User: The target is a transcriptional repressor from Coprothermobacter.

Target sequence: MNAIQDKIENLKNIIKRNGDRITKPRLAVYEFLVSNQGHFSAQQIYNAIREIIPDITLATVYNVLRYLADIGVIQEIPTQTETLYDGTEVPHAHLICMECGKVQDVVAVNINPLIKAAKIHRWKLTQNPVSVFGVCPECQKRSNGSLL

Starting minibinder sequence: SLRQIERVLEARIQRVERRMAEARRQLDAEERELERKIREARRRGDRAEARRVERQYREHEHDRREYMGVLRRKLRALQAALRAVRRAQ

The predicted pose of the binder on its target:
Amino acid sequence: MNAIQDKIENLKNIIKRNGDRITKPRLAVYEFLVSNQGHFSAQQIYNAIREIIPDITLATVYNVLRYLADIGVIQEIPTQTETLYDGTEVPHAHLICMECGKVQDVVAVNINPLIKAAKIHRWKLTQNPVSVFGVCPECQKRSNGSLL
Amino acid sequence: SLRQIERVLEARIQRVERRMAEARRQLDAEERELERKIREARRRGDRAEARRVERQYREHEHDRREYMGVLRRKLRALQAALRAVRRAQ
């Protein structure tokens, strides 16, 4: 099964169509994110990538992550404490707690109608177009749940 | 409503500010580590290592300026949008 290879080849095609350079850091960071389940900080990604590109710097990792998120092949997950990154294939929404910063995936929700609506109105969307801010169940218990 | 847009813009501004602070702390720490490695390599007379880490340092500083510059531009745009929304109320 060459699903990871197919994703890598797709990334290369996107970069070429954009007129940008295919670089080892771009490929390595992307491969890490699509090969591993989870949400990772830039530091966690940097630590993993250093094992295959020893001379890479943290600043390079930040710029690669920004680039990959800008072209839509990875997702940025903004939280109250840090930015996390997700290489999931299927676009999805995130629930973000305003109180504690908890991030929860909403995987079973199809956000394509929102994306289509924005495109009909000729908006250029960012990589993470849908985040829903609220108060998680744990924080509701602390505040007696009356906010909703 | 304009009040809802105002709250979204405020949250996005805070998020960008926190990202800048997070990145600054981590990138400053990496810069200090690269400086330490350069000093250590020079002290032992390892000129090849010193040159290698000096290249890393220059790349790090170039990329740091690029990354922080992108975030500063985003922050200024959000702040301008917030001011416009507040004036319209």
């Amino acid at each position: 099964m060459n699903a990871i290879q197919d994703k890598i080849e797709n990334l290369k095609n996107i970069i070429k169509r954009n007129g940008d350079r295919i670089t080892k850091p771009r490929l390595a960071v992307y491969e890490f994110l699509v090969s591993n389940q989870g949400h990772f900080s830039a530091q966690q990604i940097y630590n993993a990538i250093r094992e295959i590109i020893p001379d890479i710097t943290l600043a390079t990792v930040y710029n690669v992550l920004r680039y990959l998120a800008d072209i839509g092949v990875i997702q940025e997950i903004p939280t109250q404490t840090e930015t996390l990154y997700d290489g999931t294939e299927v676009p999805h929404a995130h629930l973000i707690c305003m109180e504690c910063g908890k991030v929860q995936d909403v995987v079973a929700v199809n956000i394509n109608p929102l994306i289509k609506a924005a495109k009909i109105h000729r908006w250029k969307l960012t990589q993470n177009p849908v985040s829903v801010f609220g108060v998680c169940p744990e924080c509701q218990k602390r505040s007696n749940g009356s906010l909703l | 409503s304009l009040r809802q847009i105002e709250r979204v813009l405020e949250a996005r501004i805070q998020r960008v500010e926190r990202r800048m602070a997070e990145a600054r702390r981590q990138l400053d720490a990496e810069e200090r580590e690269l400086e330490r490695k350069i000093r250590e390599a020079r002290r032992r007379g390892d000129r090849a290592e010193a040159r290698r880490v000096e290249r890393q340092y220059r790349e790090h500083e170039h990329d740091r300026r690029e990354y922080m510059g992108v975030l500063r531009r985003k922050l200024r745009a959000l702040q301008a949008a917030l001011r416009a929304v507040r004036r319209a109320q």

Model: All structures and outcomes here are computed by a structural model, so they are plausible but have not been verified by measurement.

User: Is binding to the target preserved in the D63F variant?

Model: No, predicted binding is greatly reduced. Asp63, in the binder's second helix, lies against the target's Ala59 and hydrogen bonds to its Thr60. Phenylalanine cannot make that side-chain bond and is probably too bulky for the spot. The model finds no reliable placement for this design, so the starting design remains the parent sequence.

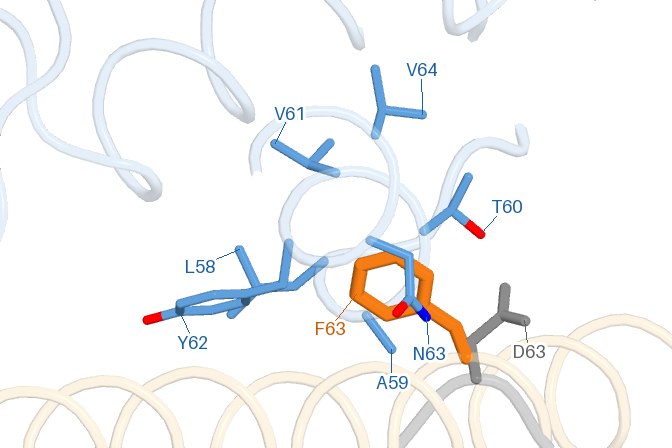
D63F laid onto the earlier pose near the target's Ala59, Thr60 and Asn63, with the old side chain gray, the new one orange and target residues blue. Here and below, any dashes link polar atoms that lie close in one sampled model; the description keeps to bonds found in a majority of the models.

User: Tighter or looser binding after E22N and Q56H together?

Model: Looser, by prediction, and the pair is dropped. In the parent sequence, Glu22 on the first helix hydrogen bonds to the backbone of the target's Thr83, and Gln56 on the second does the same with Asp55. Either bond could be disturbed, but the new pose is uncertain and the two effects cannot be separated.

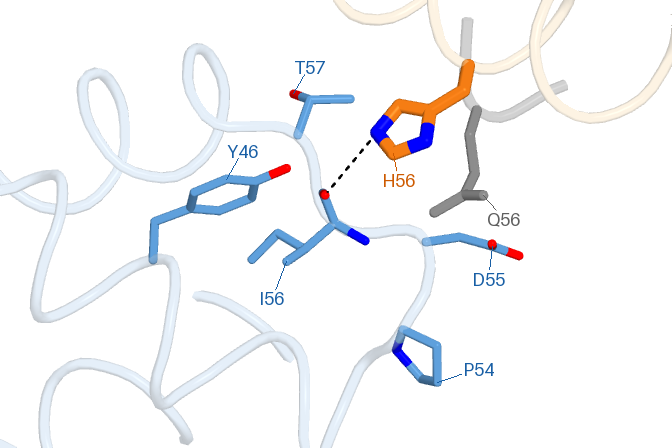
Q56H near the target's Asp55, Ile56 and Thr57.

User: If the binder carried R18Q, would its binding to the target get stronger?

Model: Yes, it is predicted to get stronger. Arg18, in the first helix, rests against the target's loop residue Gln80 and hydrogen bonds to its backbone, whereas glutamine only grazes Thr79 and Gln80. The contacts therefore don't explain the gain. This design becomes the parent sequence.

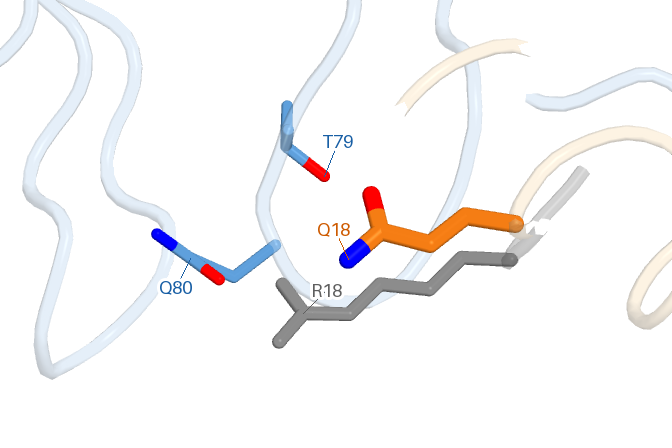
R18Q beside the target's Thr79 and Gln80.

User: What verdict would you give E22D for binding the target?

Model: Unfavourable; computed binding goes down. Aspartate stays close to the like charge of the target's Glu82, as glutamate does, but loses the hydrogen bond to the Thr83 backbone. Being one carbon shorter, it seems to keep the repulsion without reaching the partner that compensates for it. The binder keeps Glu22.

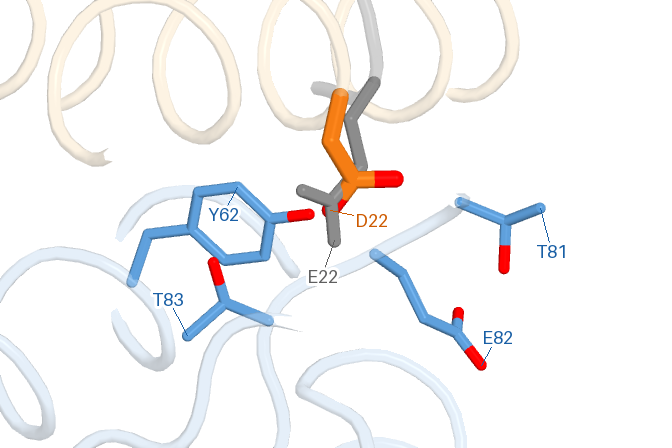
E22D near the target's Glu82 and Thr83.

User: Does binding survive the combination of H60N and Y67T?

Model: No, predicted binding falls sharply, and the parent sequence stands. On the binder's second helix, His60 covers the target's Thr57 and Ala59, while Tyr67 lies against Tyr62 and Arg66. Both substitutions replace a ring with a smaller side chain, which may leave too little packing surface. No dependable pose emerges, and neither change can be singled out.

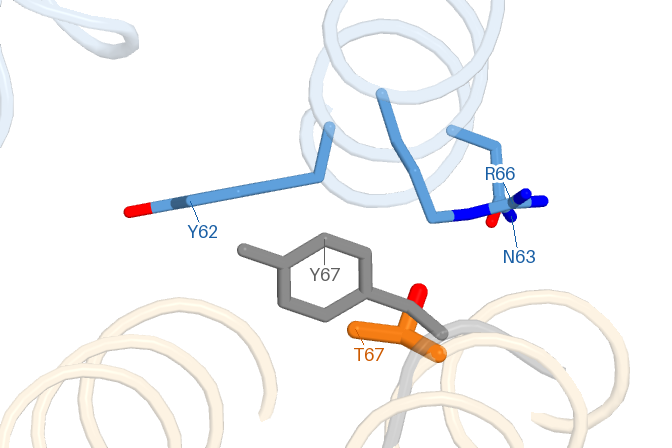
Y67T laid onto the earlier pose near the target's Tyr62, Asn63 and Arg66.

User: Is binding tighter or looser with L27V and R52H?

Model: Much looser, the model predicts, so neither is kept. The binder's Leu27, in the first helix, nestles against the target's Leu58, Ala59 and Tyr62, and its Arg52, in the second, forms a salt bridge with Asp55. Valine has less reach and histidine is mostly uncharged, so both interactions could suffer, though the pose is too uncertain to tell.

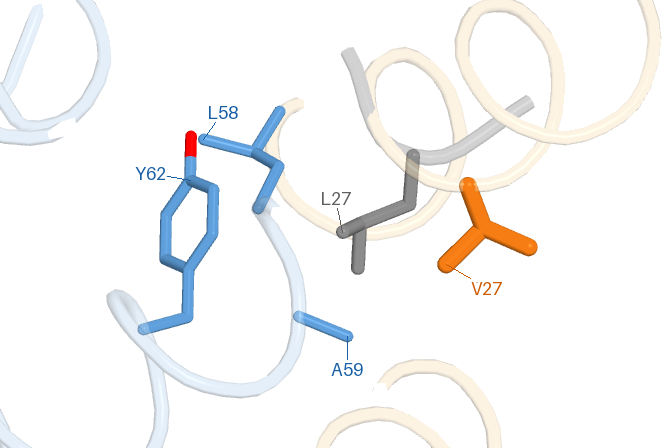
L27V laid onto the earlier pose near the target's Leu58, Ala59 and Tyr62.

User: With L27I alone, would binding get stronger?

Model: No, it is expected to weaken greatly instead, and the design cannot be docked with confidence. Isoleucine is as large and hydrophobic as leucine but branches closer to the backbone. That suggests the patch formed by the target's Leu58, Ala59 and Tyr62 selects for shape as well as greasiness. Leu27 stays.

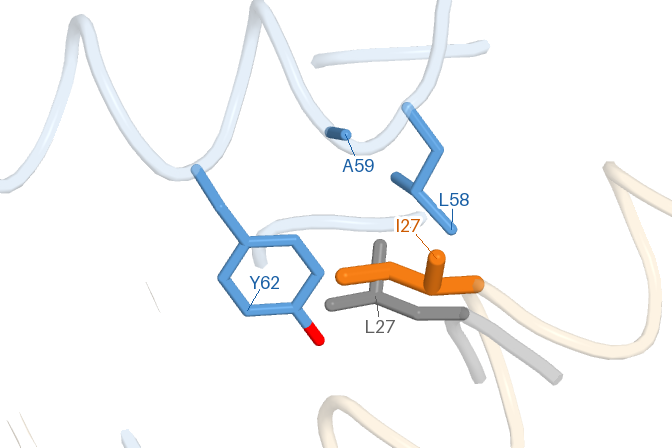
L27I beside the target's Leu58, Ala59 and Tyr62.

User: What is the verdict on Y67R?

Model: Strongly unfavourable; predicted binding drops a long way, with no trustworthy pose. The binder's Tyr67 offers a flat ring to the target's Tyr62 and Arg66. Arginine removes the ring and would put a positive charge beside Arg66, and either could account for the loss. Tyr67 is retained.

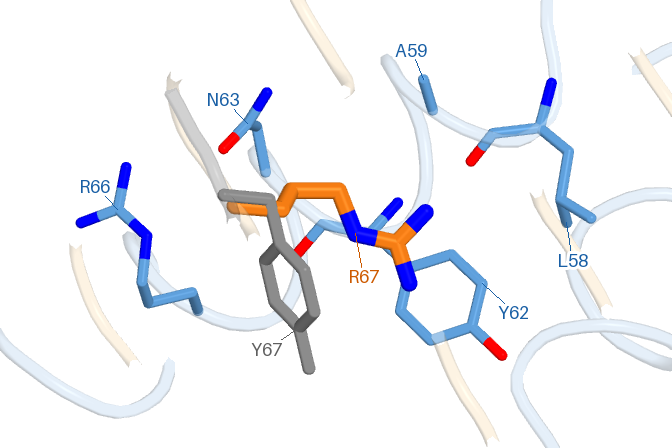
Y67R laid onto the earlier pose near the target's Tyr62, Asn63 and Arg66.

User: Is binding preserved in the variant with R15H and R65K?

Model: Yes, it is essentially preserved in the prediction. Histidine at position 15, in the first helix, leans on the target's Pro78 as arginine does, so that contact apparently needs no full charge. Position 65, in the second helix, has no lasting contact with the target either way. The parent sequence is unchanged.

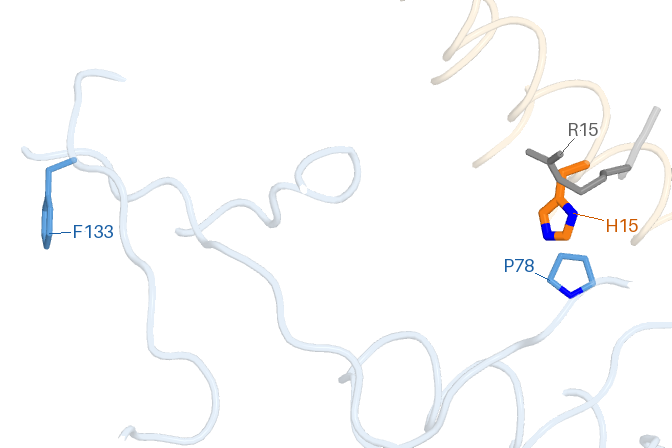
R15H near the target's Pro78 and Phe133.

User: Tighter or looser after R15K and Q56L?

Model: Looser, as modelled, and both are set aside. The binder's Lys15 leaves the target's Pro78 and only brushes Thr79 and Gln80. Its Leu56 touches Asp55 and Thr57 but lacks glutamine's hydrogen bond to the Asp55 backbone, and its Arg52 stops packing against Asp55. This design alone cannot show which change matters.

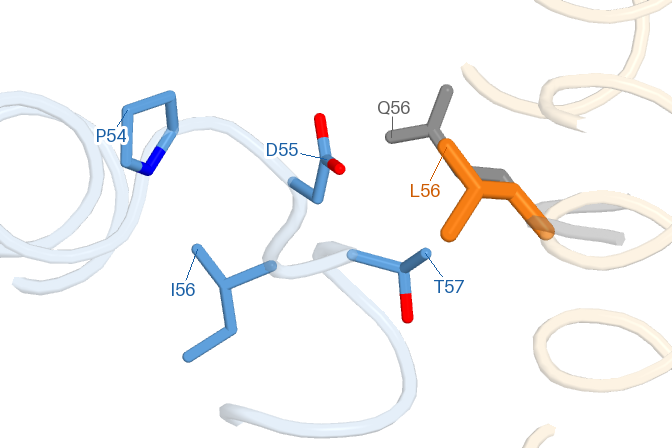
Q56L near the target's Asp55 and Thr57.

User: If the binder carried E66Y, would it bind more strongly?

Model: No, predicted binding weakens instead. Glu66, in the binder's second helix, touches the target's Asn63 and forms a salt bridge with its Arg66. Tyrosine keeps the Asn63 contact but has no charge to pair with the arginine, which is the likely cost. Glu66 remains.

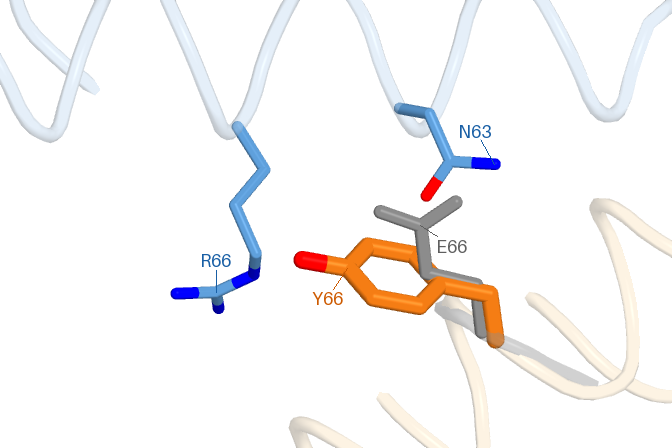
E66Y beside the target's Asn63 and Arg66.

User: How would you judge R19Q?

Model: Neutral; computed binding is flat. Arg19, in the first helix, forms a salt bridge with the target's Glu76, while glutamine makes only glancing contact with Glu76 and Thr83. The binder's Gln56 also picks up a contact with Thr57. This salt bridge appears dispensable, but with no gain the parent sequence keeps Arg19.

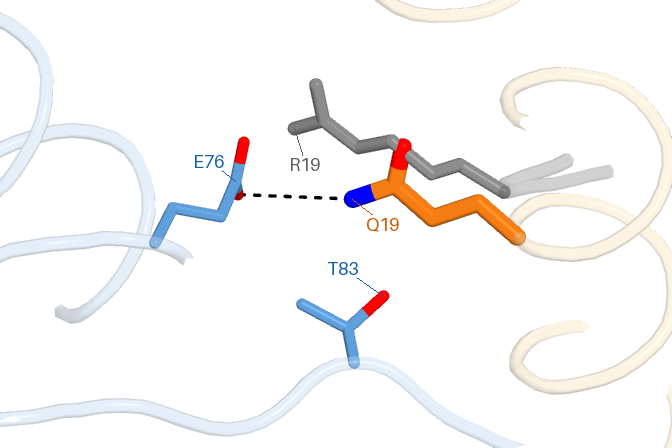
R19Q near the target's Glu76 and Thr83.

User: Is binding preserved with H60Y?

Model: Preserved and greatly improved, according to the prediction. His60 contacts the target's Thr57 and Ala59, and tyrosine keeps only the Ala59 contact here. The larger change involves the binder's Glu30, on the first helix, which leaves the target's Tyr46, settles against Thr57 and hydrogen bonds to the backbone of Leu58 and Ala59.

Exposed backbone NH groups near the start of a helix are good partners for a carboxylate, so the bigger ring may help by favouring this arrangement. The design is the new parent sequence.

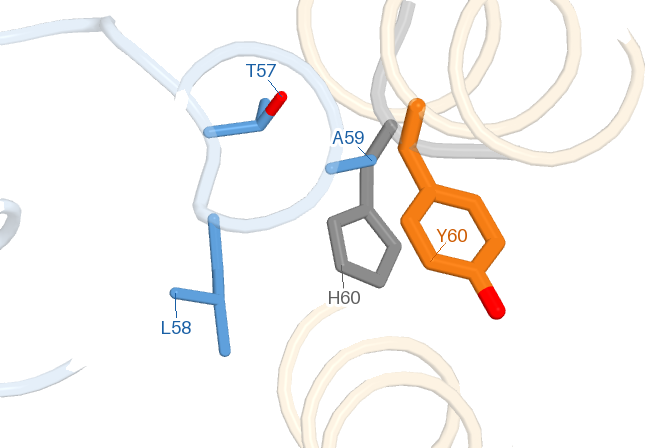
H60Y beside the target's Thr57, Leu58 and Ala59.

User: Tighter or looser with L27M and E30K?

Model: Far looser in the model, which settles on no clear pose. Lysine cannot accept the hydrogen bonds that the binder's Glu30 takes from the backbone of the target's Leu58 and Ala59. Methionine also reshapes position 27, which already looks selective. Either could be responsible, and neither is carried forward.

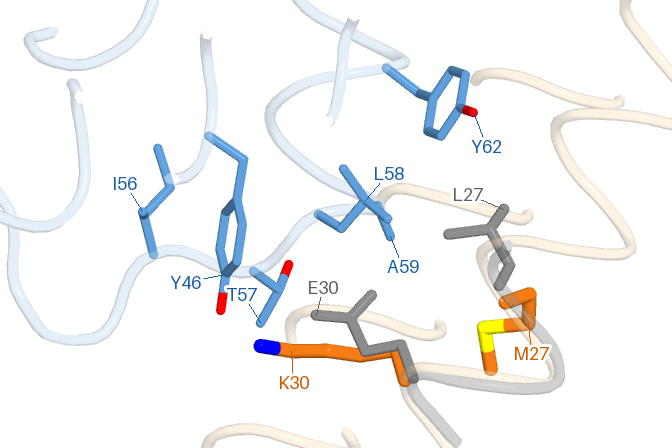
E30K and L27M laid onto the earlier pose near the target's Thr57, Leu58, Ala59 and Tyr62.

User: Would Q56P together with E66H strengthen binding?

Model: No, it is predicted to weaken severely, leaving the pose unresolved. Proline may distort the binder's second helix where Gln56 meets the target's Asp55, and histidine removes the negative charge that pairs with the target's Arg66. Their shares of the loss are unknown, and the parent sequence stays as it is.

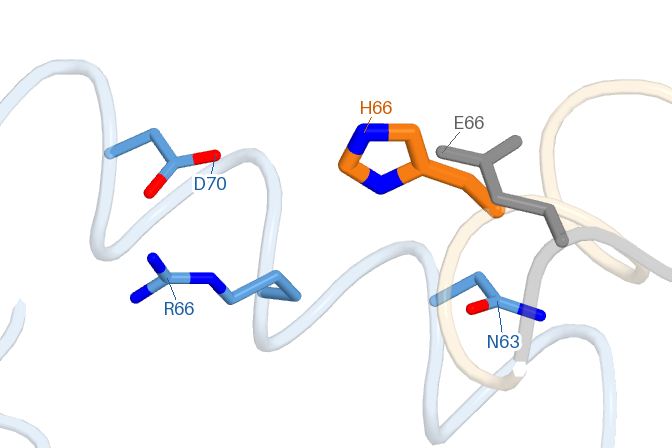
E66H near the target's Asn63, Arg66 and Asp70.

User: What verdict does D63F get now that the parent sequence has Gln18 and Tyr60?

Model: Very unfavourable again; predicted binding goes far down and no convincing pose is found. The binder's Asp63 now sits against the target's Ala59 and Thr60, with hydrogen bonds to Thr60 and Asn63. The repeated result suggests that this snug polar site cannot take a large nonpolar ring. Asp63 stays.

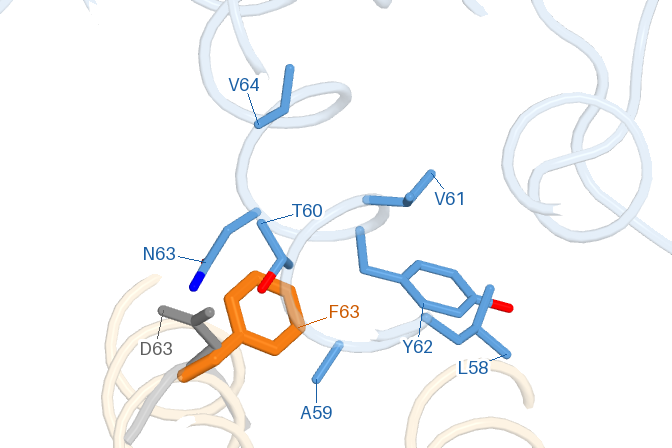
D63F laid onto the earlier pose near the target's Ala59, Thr60 and Asn63.

User: Does binding hold up with A23G and Q56M?

Model: It holds and improves, by prediction. In the first helix, Gly23 gives up alanine's contact with the target's Tyr62, and the binder's Glu22 now packs against that ring and hydrogen bonds to it. Met56 still touches the target's Asp55, without the backbone hydrogen bond, and the binder's Asp63 and Tyr67 lose backbone hydrogen bonds with Asn63.

Removing the methyl group may make room for Glu22 and Tyr62 to meet, but neither substitution is tested alone. Both enter the parent sequence.

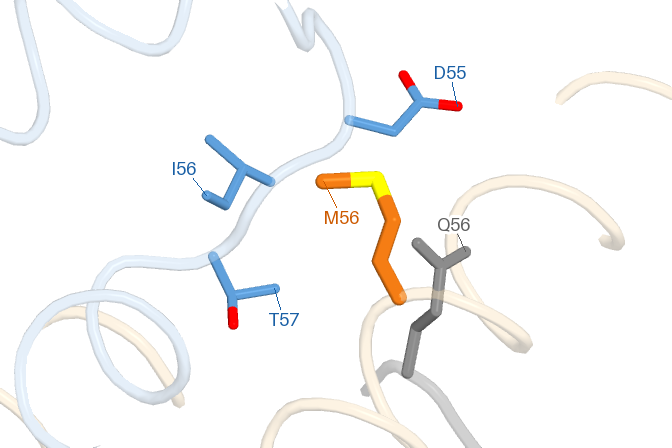
Q56M near the target's Asp55, Ile56 and Thr57.

User: Tighter or looser after Q89M?

Model: Neither, really, as far as the model can tell. Position 89 is the binder's last residue, outside the helices, and neither glutamine nor methionine engages the target steadily. The substitution is not adopted.

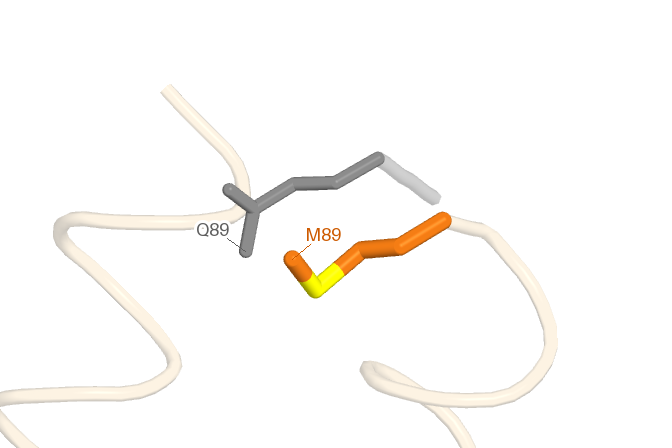
Q89M, with no target residue close enough to be drawn.

User: If the binder carried R15K by itself, would binding get stronger?

Model: No, predicted binding stays about the same, and Arg15 is kept. Lysine rests on the target's Pro78 just as arginine does. This hints that Q56L drives the loss in the earlier pairing with R15K, although the parent sequence differs between the two designs.

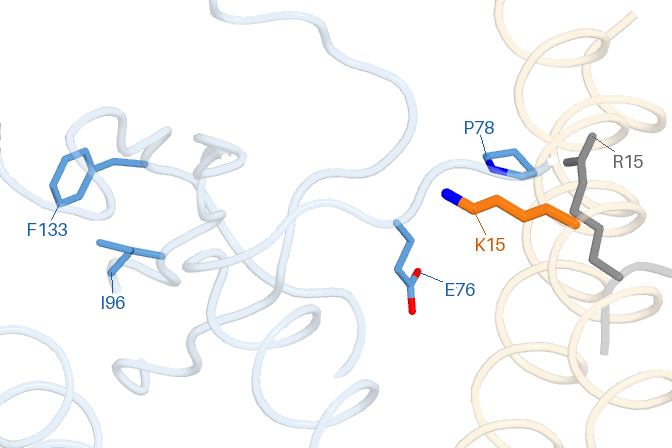
R15K near the target's Glu76 and Pro78.

User: Which design is best overall?

Model: The one carrying R18Q, A23G, Q56M and H60Y. Its interface is modelled with confidence, and its predicted binding is far better than that of the starting design.

Final sequence: SLRQIERVLEARIQRVEQRMAEGRRQLDAEERELERKIREARRRGDRAEARRVERMYREYEHDRREYMGVLRRKLRALQAALRAVRRAQ

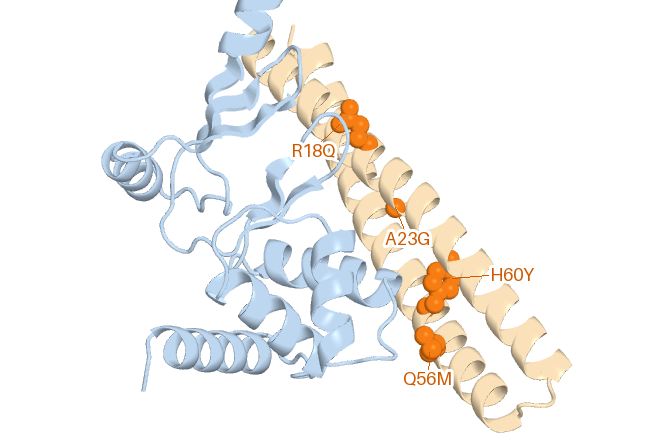
The whole final complex, with the target pale blue, the binder pale orange and the side chains that differ from the start shown as orange spheres.

User: What does this target want from a binder?

Model: The predictions favour a close fit along the target's stretch from Thr57 to Arg66. On the binder, that means leucine at 27 against Leu58, Ala59 and Tyr62, tyrosine at 60 over Ala59, and tyrosine at 67 against Tyr62 and Arg66.

Acidic binder side chains appear to secure this packing. Glu22 reaches the target's Thr83 and Tyr62, Asp63 bonds to Thr60 and Asn63, and Glu66 pairs with Arg66. Glu30 binds the backbone of Leu58 and Ala59, though it is never varied alone. Glutamine is favoured over arginine at 18, and Gly23 and Met56 are supported only as a pair. Positions 15, 19, 65 and 89 tolerate the changes tried.

The predictions argue against branching near the backbone at 27, a shorter acid at 22, a bulky nonpolar ring at 63, loss of the negative charge at 66, and arginine in place of the ring at 67.